Nanobody mutations at the helical face of a DUF6922 protein

The surface this nanobody covers is a helical patch on a DUF6922 domain-containing protein from Planctomycetota, where aromatic and aliphatic side chains lie among arginines and glutamates. Every structure here is computed, and every verdict on binding rests on a prediction about the interface rather than a measurement.

Target sequence: MDSTLPESWRVFFWDYDFASLRQEANRECVIGRMLSHGTWDAIAWTRNTYGDAAIREWILRHEGRCLTSEQLRFWELVLDLPSDAVDAWIAVPERKIWEGTGSA

Starting nanobody (VHH, 122 residues): QVQLVESGGGSAQPGGSLRLSCAVSGSLSNPGAAGWFRQAPGKQRELVARIFSLGNLTNYADSVKGRFTISRDNGWNTVYLQSNSLKPEDSAVYYCNVVELDEGYSKRYDYWGQGTQVTVSS

In silico complex, binder last:
């Protein structure tokens, strides 16, 4: 069965129908929102729920979009992301549009 | 100029312990992480343990979880690796690494020590 999200995370999904979100069916947007807006406990939950491999793949597939430069350096170190890729993502001019939006 | 000097390596029996130290000279403006890597002959350098400046987080290689503990002082002057329950497969040259981030996070600077040998009898 596909689990609902813990109520603690409702604050990070202000622009969704939170009650309709499911951990697997909506994993794409859940990972993105939790990484971009989550507190440290939300980050820990995300790592435990999906695993570091899934988070790594998500960040690589999205080319660092929706994350700040500081968040990208954090994940680069934690997940051993390719440094040259992170350098390139940080240099992208549209970065400020990506940070914190949740709809990117 | 930042320089790293490892110490505390040597020989150990299986099940023994060693405590590695990494002296960091120079000033770090924005330390991001410090860690220990190791390289056995004919193998690639691999991460052993890393401690992050943010979140009080640590990462360990699966092969050392529960046996090794990374720590640092508050000033990032020394990084330690307490290596317990040592096994022959832990034999390698151990390298200290420190990562510094610039103010804008646009650049990453890696500093490496020269390494210290750990040899565990088979």
């Amino acid at each position: 069965m596909d689990s609902t999200l813990p109520e603690s995370w409702r604050v990070f999904f202000w622009d969704y129908d939170f009650a309709s979100l499911r951990q697997e069916a909506n994993r794409e947007c859940v990972i993105g929102r939790m990484l971009s807006h989550g507190t440290w406990d939300a980050i820990a939950w995300t790592r435990n729920t999906y695993g570091d491999a899934a988070i790594r793949e998500w960040i690589l597939r999205h080319e660092g979009r929706c994350l700040t430069s500081e968040q990208l350096r954090f994940w680069e170190l934690v997940l051993d992301l390719p440094s040259d890729a992170v350098d390139a993502w940080i240099a992208v001019p549209e970065r400020k549009i990506w940070e914190g939006t949740g709809s990117a | 100029q930042v320089q790293l000097v490892e110490s505390g390596g040597g020989s150990a029996q299986p099940g023994g312990s060693l405590r590695l130290s990494c002296a960091v000279s120079g000033s770090l403006s924005n330390p991001g992480a410090a860690g220990w890597f190791r390289q056995a002959p004919g193998k690639q350098r691999e991460l052993v343990a890393r401690i992050f400046s943010l979140g009080n987080l640590t990462n360990y290689a699966d092969s050392v979880k529960g046996r090794f503990t990374i720590s640092r002082d508050n000033g990032w002057n020394t990084v330690y690796l307490q290596s317990n329950s040592l096994k022959p497969e832990d034999s390698a040259v151990y390298y200290c690494n420190v990562v510094e981030l610039d103010e804008g996070y646009s650049k990453r600077y890696d500093y490496w020590g020269q390494g210290t040998q750990v040899t565990v009898s088979s």

Numbering runs sequentially along each chain and follows no antibody scheme. In the starting model, the binder's CDR2 loop lays Phe52, Leu54 and Leu57 over the target's Trp40, Phe74, Leu77 and Val78. CDR3 also reaches Leu77 and covers the more polar Ser69, Glu70, Arg73, Glu76 and Ser83. Each round makes one mutation in the incumbent, the best binder design so far, and is judged against it.

Round 1. In silico, the A33Y variant's affinity falls far below that of the starting design. The binder's Ala33, in CDR1, only grazes the target's Leu77, and with tyrosine there the model finds no reliable placement for the nanobody. A likely reading is that the space holds a methyl group but not a phenol ring, although there are no new contacts to confirm it. Ala33 stays.

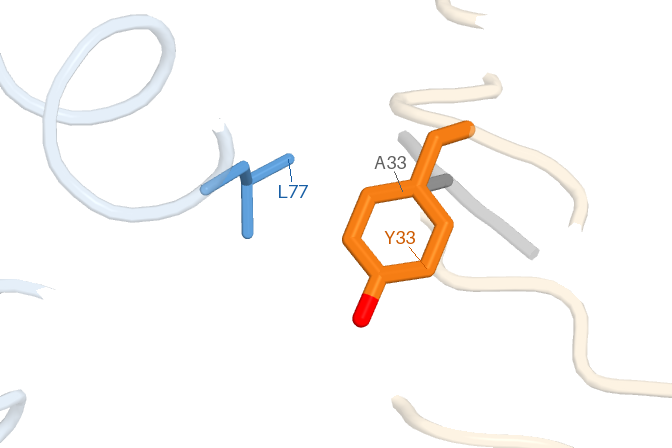
A33Y beside the target's Leu77, with the old side chain in gray, the new one in orange and the target in blue. Dashes in these pictures mark polar contacts in a single prediction; the description keeps to bonds found in a majority of the models.

Round 2. If R108S goes ahead, the incumbent is predicted to remain the better binder by a wide margin. Arg108 in the binder's CDR3 rests against the target's Glu76, forms a salt bridge with it and hydrogen-bonds to Ser83. The serine variant yields no dependable complex. Short and uncharged, serine presumably cannot replace those interactions, and the mutation is dropped.

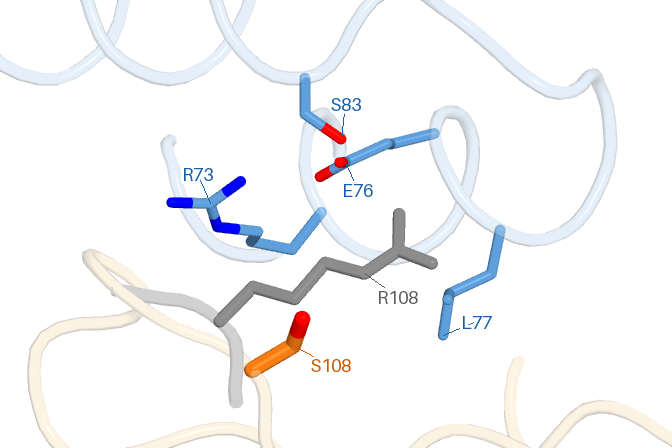
R108S with the target's Arg73, Glu76, Leu77 and Ser83.

Round 3. If we introduce L57Y, what we see in the model is tighter binding. Leu57 in CDR2 contacts only the target's Phe74, whereas tyrosine lies against both Phe74 and Trp40 and hydrogen-bonds to Arg47. Nearby, the binder's Arg50 gains packing with Leu77 and its Phe52 with Phe74, while its Asn59 loses a hydrogen bond to the Val78 backbone. A broad ring plausibly covers the target's aromatic pair better than leucine does. L57Y is carried forward.

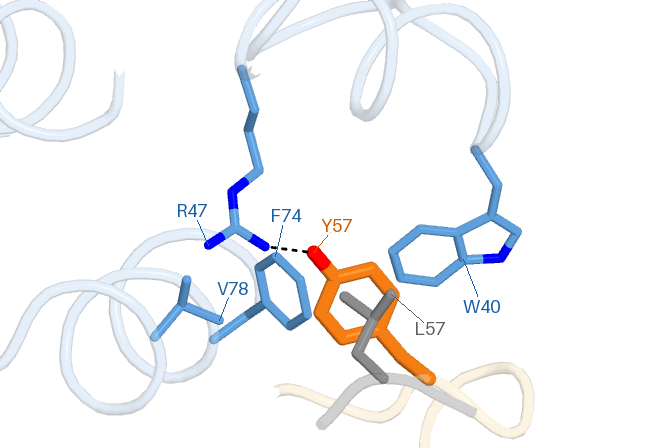
L57Y with the target's Trp40, Arg47, Phe74 and Val78.

Round 4. R108K seems to diminish predicted affinity. Lysine preserves the packing and the salt bridge with the target's Glu76 but loses the hydrogen bond to Ser83, and the binder's Tyr57 picks up packing against Arg47. Positive charge alone appears insufficient here, perhaps because arginine's flat guanidinium group offers a hydrogen-bonding geometry that a single amine cannot copy. The incumbent keeps Arg108.

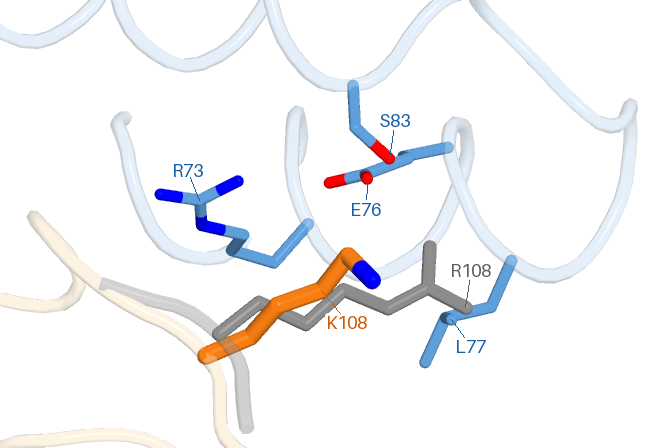
R108K with the target's Arg73, Glu76, Leu77 and Ser83.

Round 5. According to the structural model, G55F decreases binding to the target. Gly55 in CDR2 sits at the fringe of the target's Trp40, and phenylalanine makes full contact with it, so the contacts do not explain the decline. One possibility is that the loop needs a backbone shape that glycine adopts more easily. Gly55 is retained.

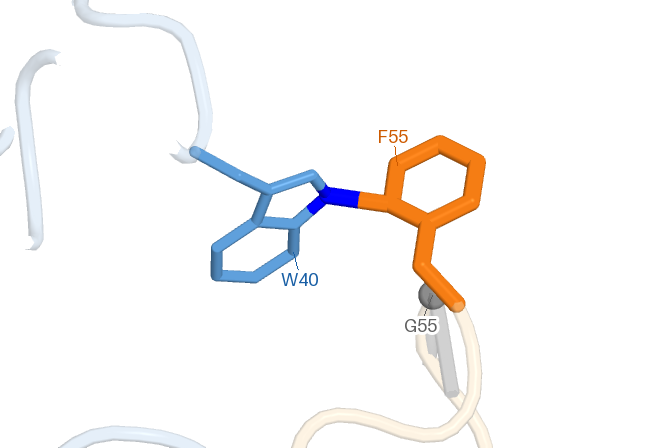
G55F beside the target's Trp40.

Round 6. The Y105L variant's computed affinity declines relative to the incumbent. Tyr105 in CDR3 spreads across the target's Ser69, Glu70 and Arg73, hydrogen-bonds to Glu70 and makes a backbone hydrogen bond to Arg73. Leucine keeps the backbone bond and still meets Ser69 and Glu70, but gives up the Glu70 hydrogen bond and the packing against Arg73. This charged stretch probably suits a ring with a polar tip better than a shorter hydrocarbon. Tyr105 stays.

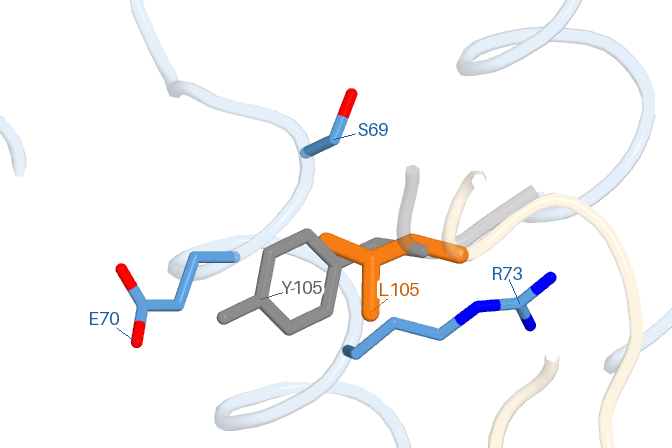
Y105L with the target's Ser69, Glu70 and Arg73.

Round 7. If Y57A goes ahead, the incumbent is expected to be the better binder. Alanine only brushes the target's Trp40, giving up tyrosine's packing with Trp40 and Phe74 and its hydrogen bond to Arg47. The binder's Asn59 regains its bond to the Val78 backbone, while its Arg50 stops packing against Leu77. The result supports the idea that position 57 needs enough bulk to cover the aromatic patch. Alanine is not adopted.

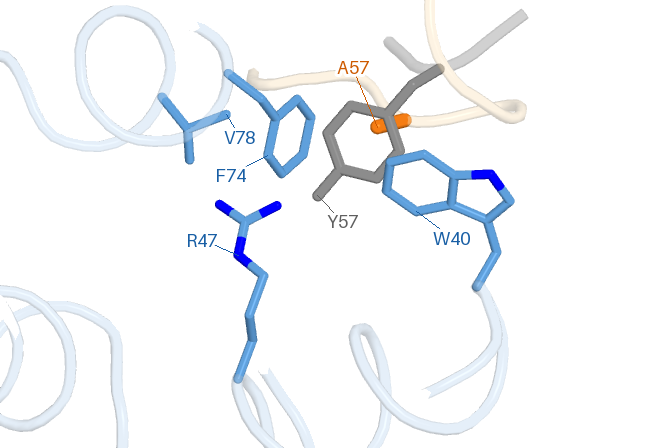
Y57A with the target's Trp40, Arg47, Phe74 and Val78.

Round 8. If we introduce R50G, what we see is far looser predicted binding. The binder's Arg50, in CDR2, lies against the target's Leu77 and hydrogen-bonds to its backbone. With glycine, the model cannot settle on a bound arrangement. The cause may be the loss of those contacts, or the loss of a large side chain that supports neighbouring binder residues, and this round cannot separate the two. Arg50 remains.

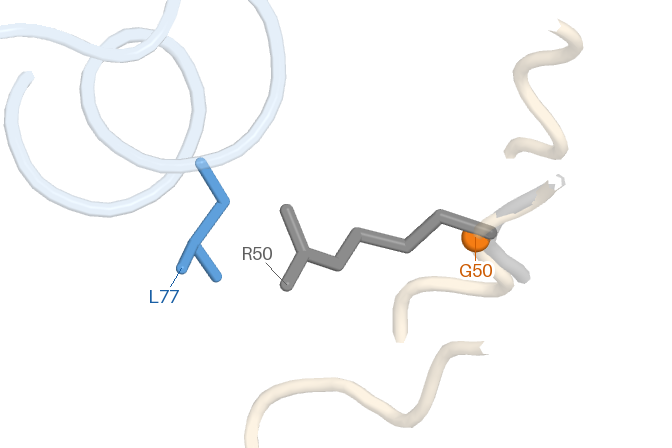
R50G beside the target's Leu77.

Round 9. L101F seems to enhance affinity in the model. Leu101 in CDR3 leans on the target's Arg73, and phenylalanine holds that contact while also reaching Leu77. The larger, flatter side chain probably bridges the two residues, which lie about one helical turn apart, and buries more nonpolar surface. The incumbent now carries L57Y and L101F.

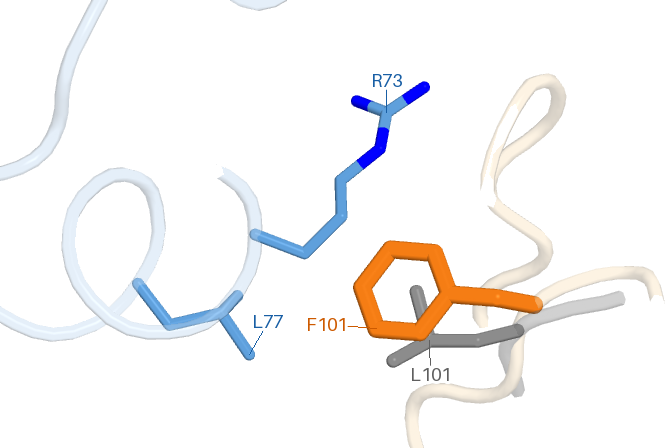
L101F with the target's Arg73 and Leu77.

Round 10. According to the structural model, G32L leaves binding essentially unaffected. Gly32 in CDR1 has no consistent contact with the target, whereas leucine meets Arg73 and Leu77. In exchange, the binder's Val99 and Phe101 both lose Leu77, and its Arg108 loses the hydrogen bond to Ser83. Leucine appears to take over surface that CDR3 already covers, with no net benefit. The incumbent stands.

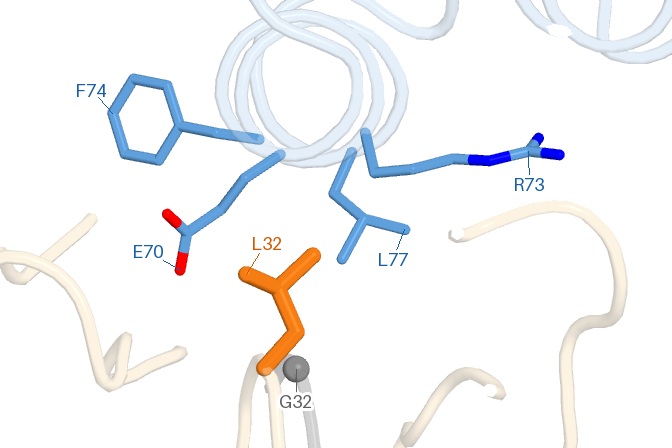
G32L with the target's Glu70, Arg73, Phe74 and Leu77.

Round 11. In silico, R108K, now made alongside Phe101, lowers affinity sharply relative to the incumbent. Lysine keeps both the salt bridge to the target's Glu76 and the hydrogen bond to Ser83, but the nanobody shifts on the surface. Its Arg50 loses packing with Leu77 and its Tyr105 loses the hydrogen bond to Glu70. Together with round 4, this suggests that lysine cannot satisfy both partners from the position that suits the rest of the interface. Arg108 again stays.

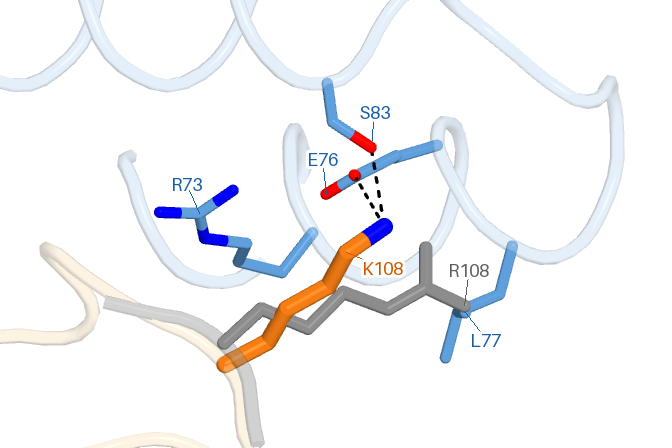
R108K among the target's Arg73, Glu76, Leu77 and Ser83.

Round 12. If S106T goes ahead, the incumbent is predicted to be roughly matched as a binder. Ser106 in CDR3 makes a backbone hydrogen bond to the target's Arg73, and threonine makes the same one. Since that interaction uses the main chain, the extra methyl group probably has little to add or disturb. Ser106 is kept.

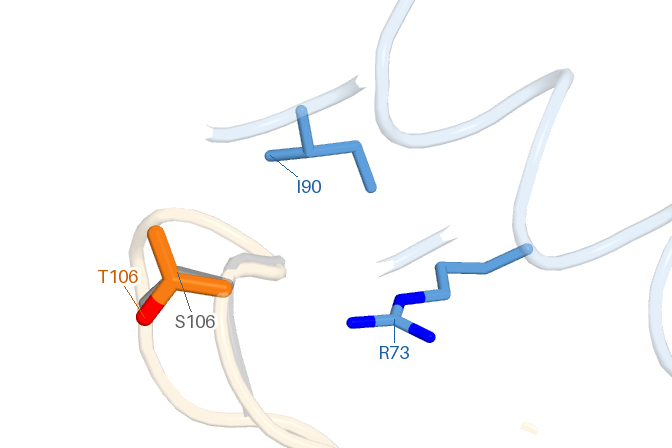
S106T with the target's Arg73 and Ile90.

Round 13. If we introduce Y57F, the model shows tighter binding. Removing the hydroxyl ends the hydrogen bond to the target's Arg47, but the ring keeps Trp40 and Phe74 and now also sits against Ile43 and Ala44. The binder's Asn59 recovers its bond to the Val78 backbone, its Phe52 loses Phe74, and its Arg50 loses both interactions with Leu77. A wholly nonpolar ring seems to fit this patch well enough to outweigh those losses, which also hints that Arg50 matters for more than its direct contacts. Phe57 is carried forward.

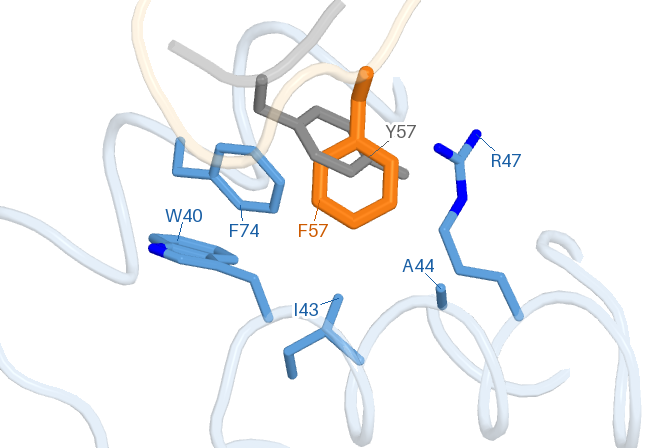
Y57F with the target's Trp40, Ile43, Ala44, Arg47 and Phe74.

Round 14. G32L, now made alongside Phe57, seems to diminish computed affinity. The binder's Gly32 just skims the target's Leu77 in this incumbent, and leucine again engages Arg73 and Leu77. The binder's Phe52 regains Phe74, but its Phe101 loses Leu77, its Phe57 loses Ala44 and its Asn59 loses a hydrogen bond to Arg47. Unlike in round 10, the disturbance extends to CDR2, which may be why a previously neutral mutation now has a cost. Gly32 remains.

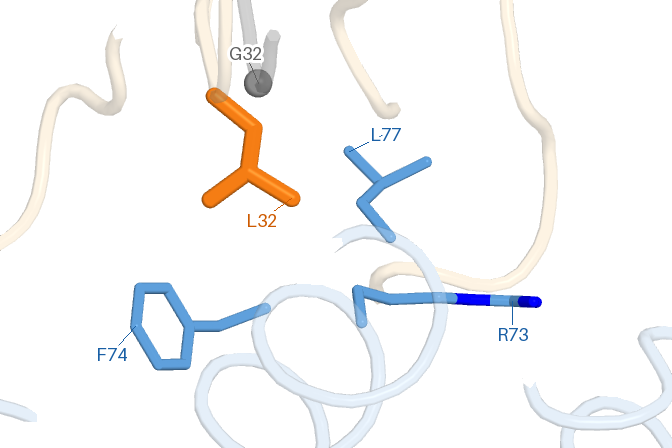
G32L with the target's Arg73, Phe74 and Leu77.

Round 15. According to the structural model, G104Y leaves binding about where it is. Gly104 in CDR3 makes only glancing contact with the target's Ser69, and tyrosine does no more. The position seems to have room for a large side chain but little for it to grip. The incumbent is unchanged.

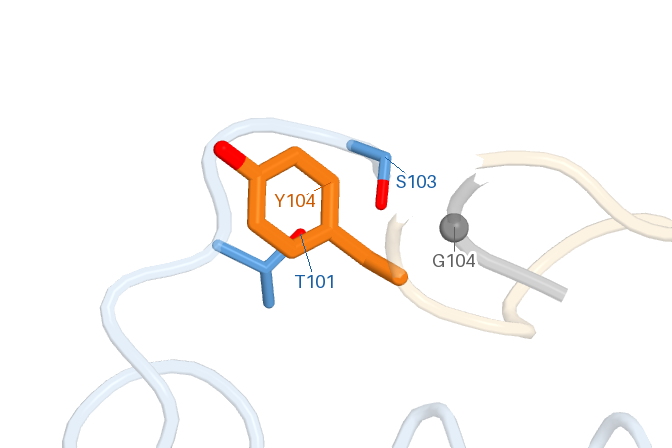
G104Y with the target's Thr101 and Ser103.

Round 16. In silico, the G55F variant of the present incumbent declines in affinity. Phenylalanine again turns glycine's faint contact with the target's Trp40 into real packing. However, the binder's Leu54 loses Trp40 and Glu70 and its Phe57 loses Ile43, although Phe57 gains Val78 and Phe52 gains Phe74. The new ring may compete with its neighbours, but a loop preference for glycine would account for both this result and round 5. The mutation is dropped.

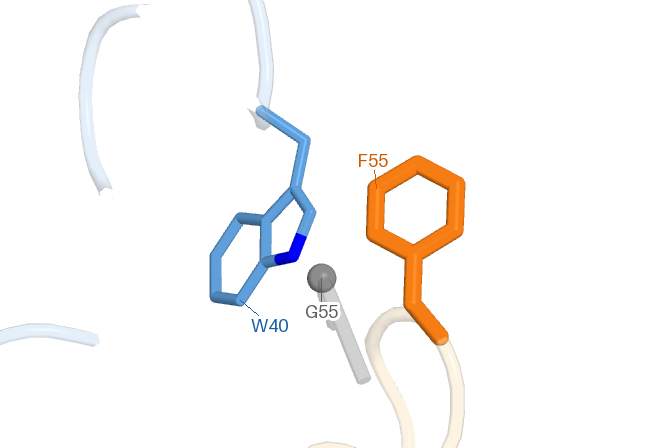
G55F next to the target's Trp40.

The best design overall is the incumbent from round 13. It differs from the start by L57F, reached through tyrosine, and L101F. It is predicted to bind far better than the starting nanobody, and its interface is modelled with confidence.

Final sequence: QVQLVESGGGSAQPGGSLRLSCAVSGSLSNPGAAGWFRQAPGKQRELVARIFSLGNFTNYADSVKGRFTISRDNGWNTVYLQSNSLKPEDSAVYYCNVVEFDEGYSKRYDYWGQGTQVTVSS

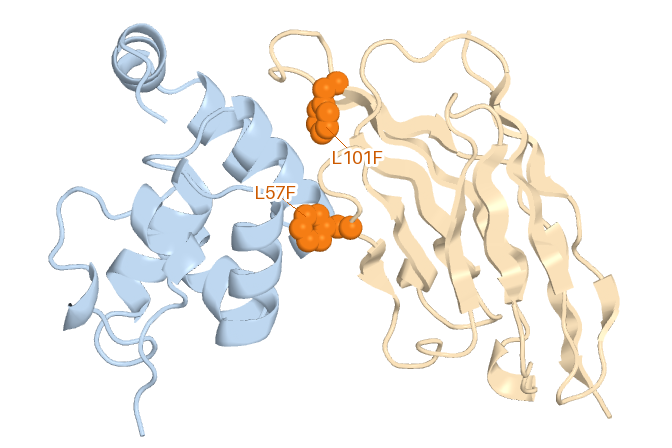
The whole final complex, with the target in pale blue, the binder in pale orange and the side chains changed by L57F and L101F as orange spheres.

The predictions favor a binder that covers this target's nonpolar surface with aromatic rings at positions already facing it. Phenylalanine is the best residue tried at binder position 57, against the target's Trp40, Ile43, Ala44 and Phe74, and it improves on leucine at 101, across Arg73 and Leu77. The binder's Phe52, Leu54 and Val99 complete the packing and its Asn59 bonds to Arg47 and the Val78 backbone, though none of these four is tested by mutation. On the polar side, the models favor tyrosine at 105 for the target's Glu70 and Arg73, and arginine at 108 for Glu76 and Ser83. Serine and threonine serve about equally at 106, as do glycine and tyrosine at 104.

The predictions disfavor shrinking the binder's side chains at 50, 57 or 105, and replacing Arg108, even with lysine. They also favor leaving Gly32, Ala33 and Gly55 small, since the bulky residues tried there are at best neutral, even when they make new contacts with the target.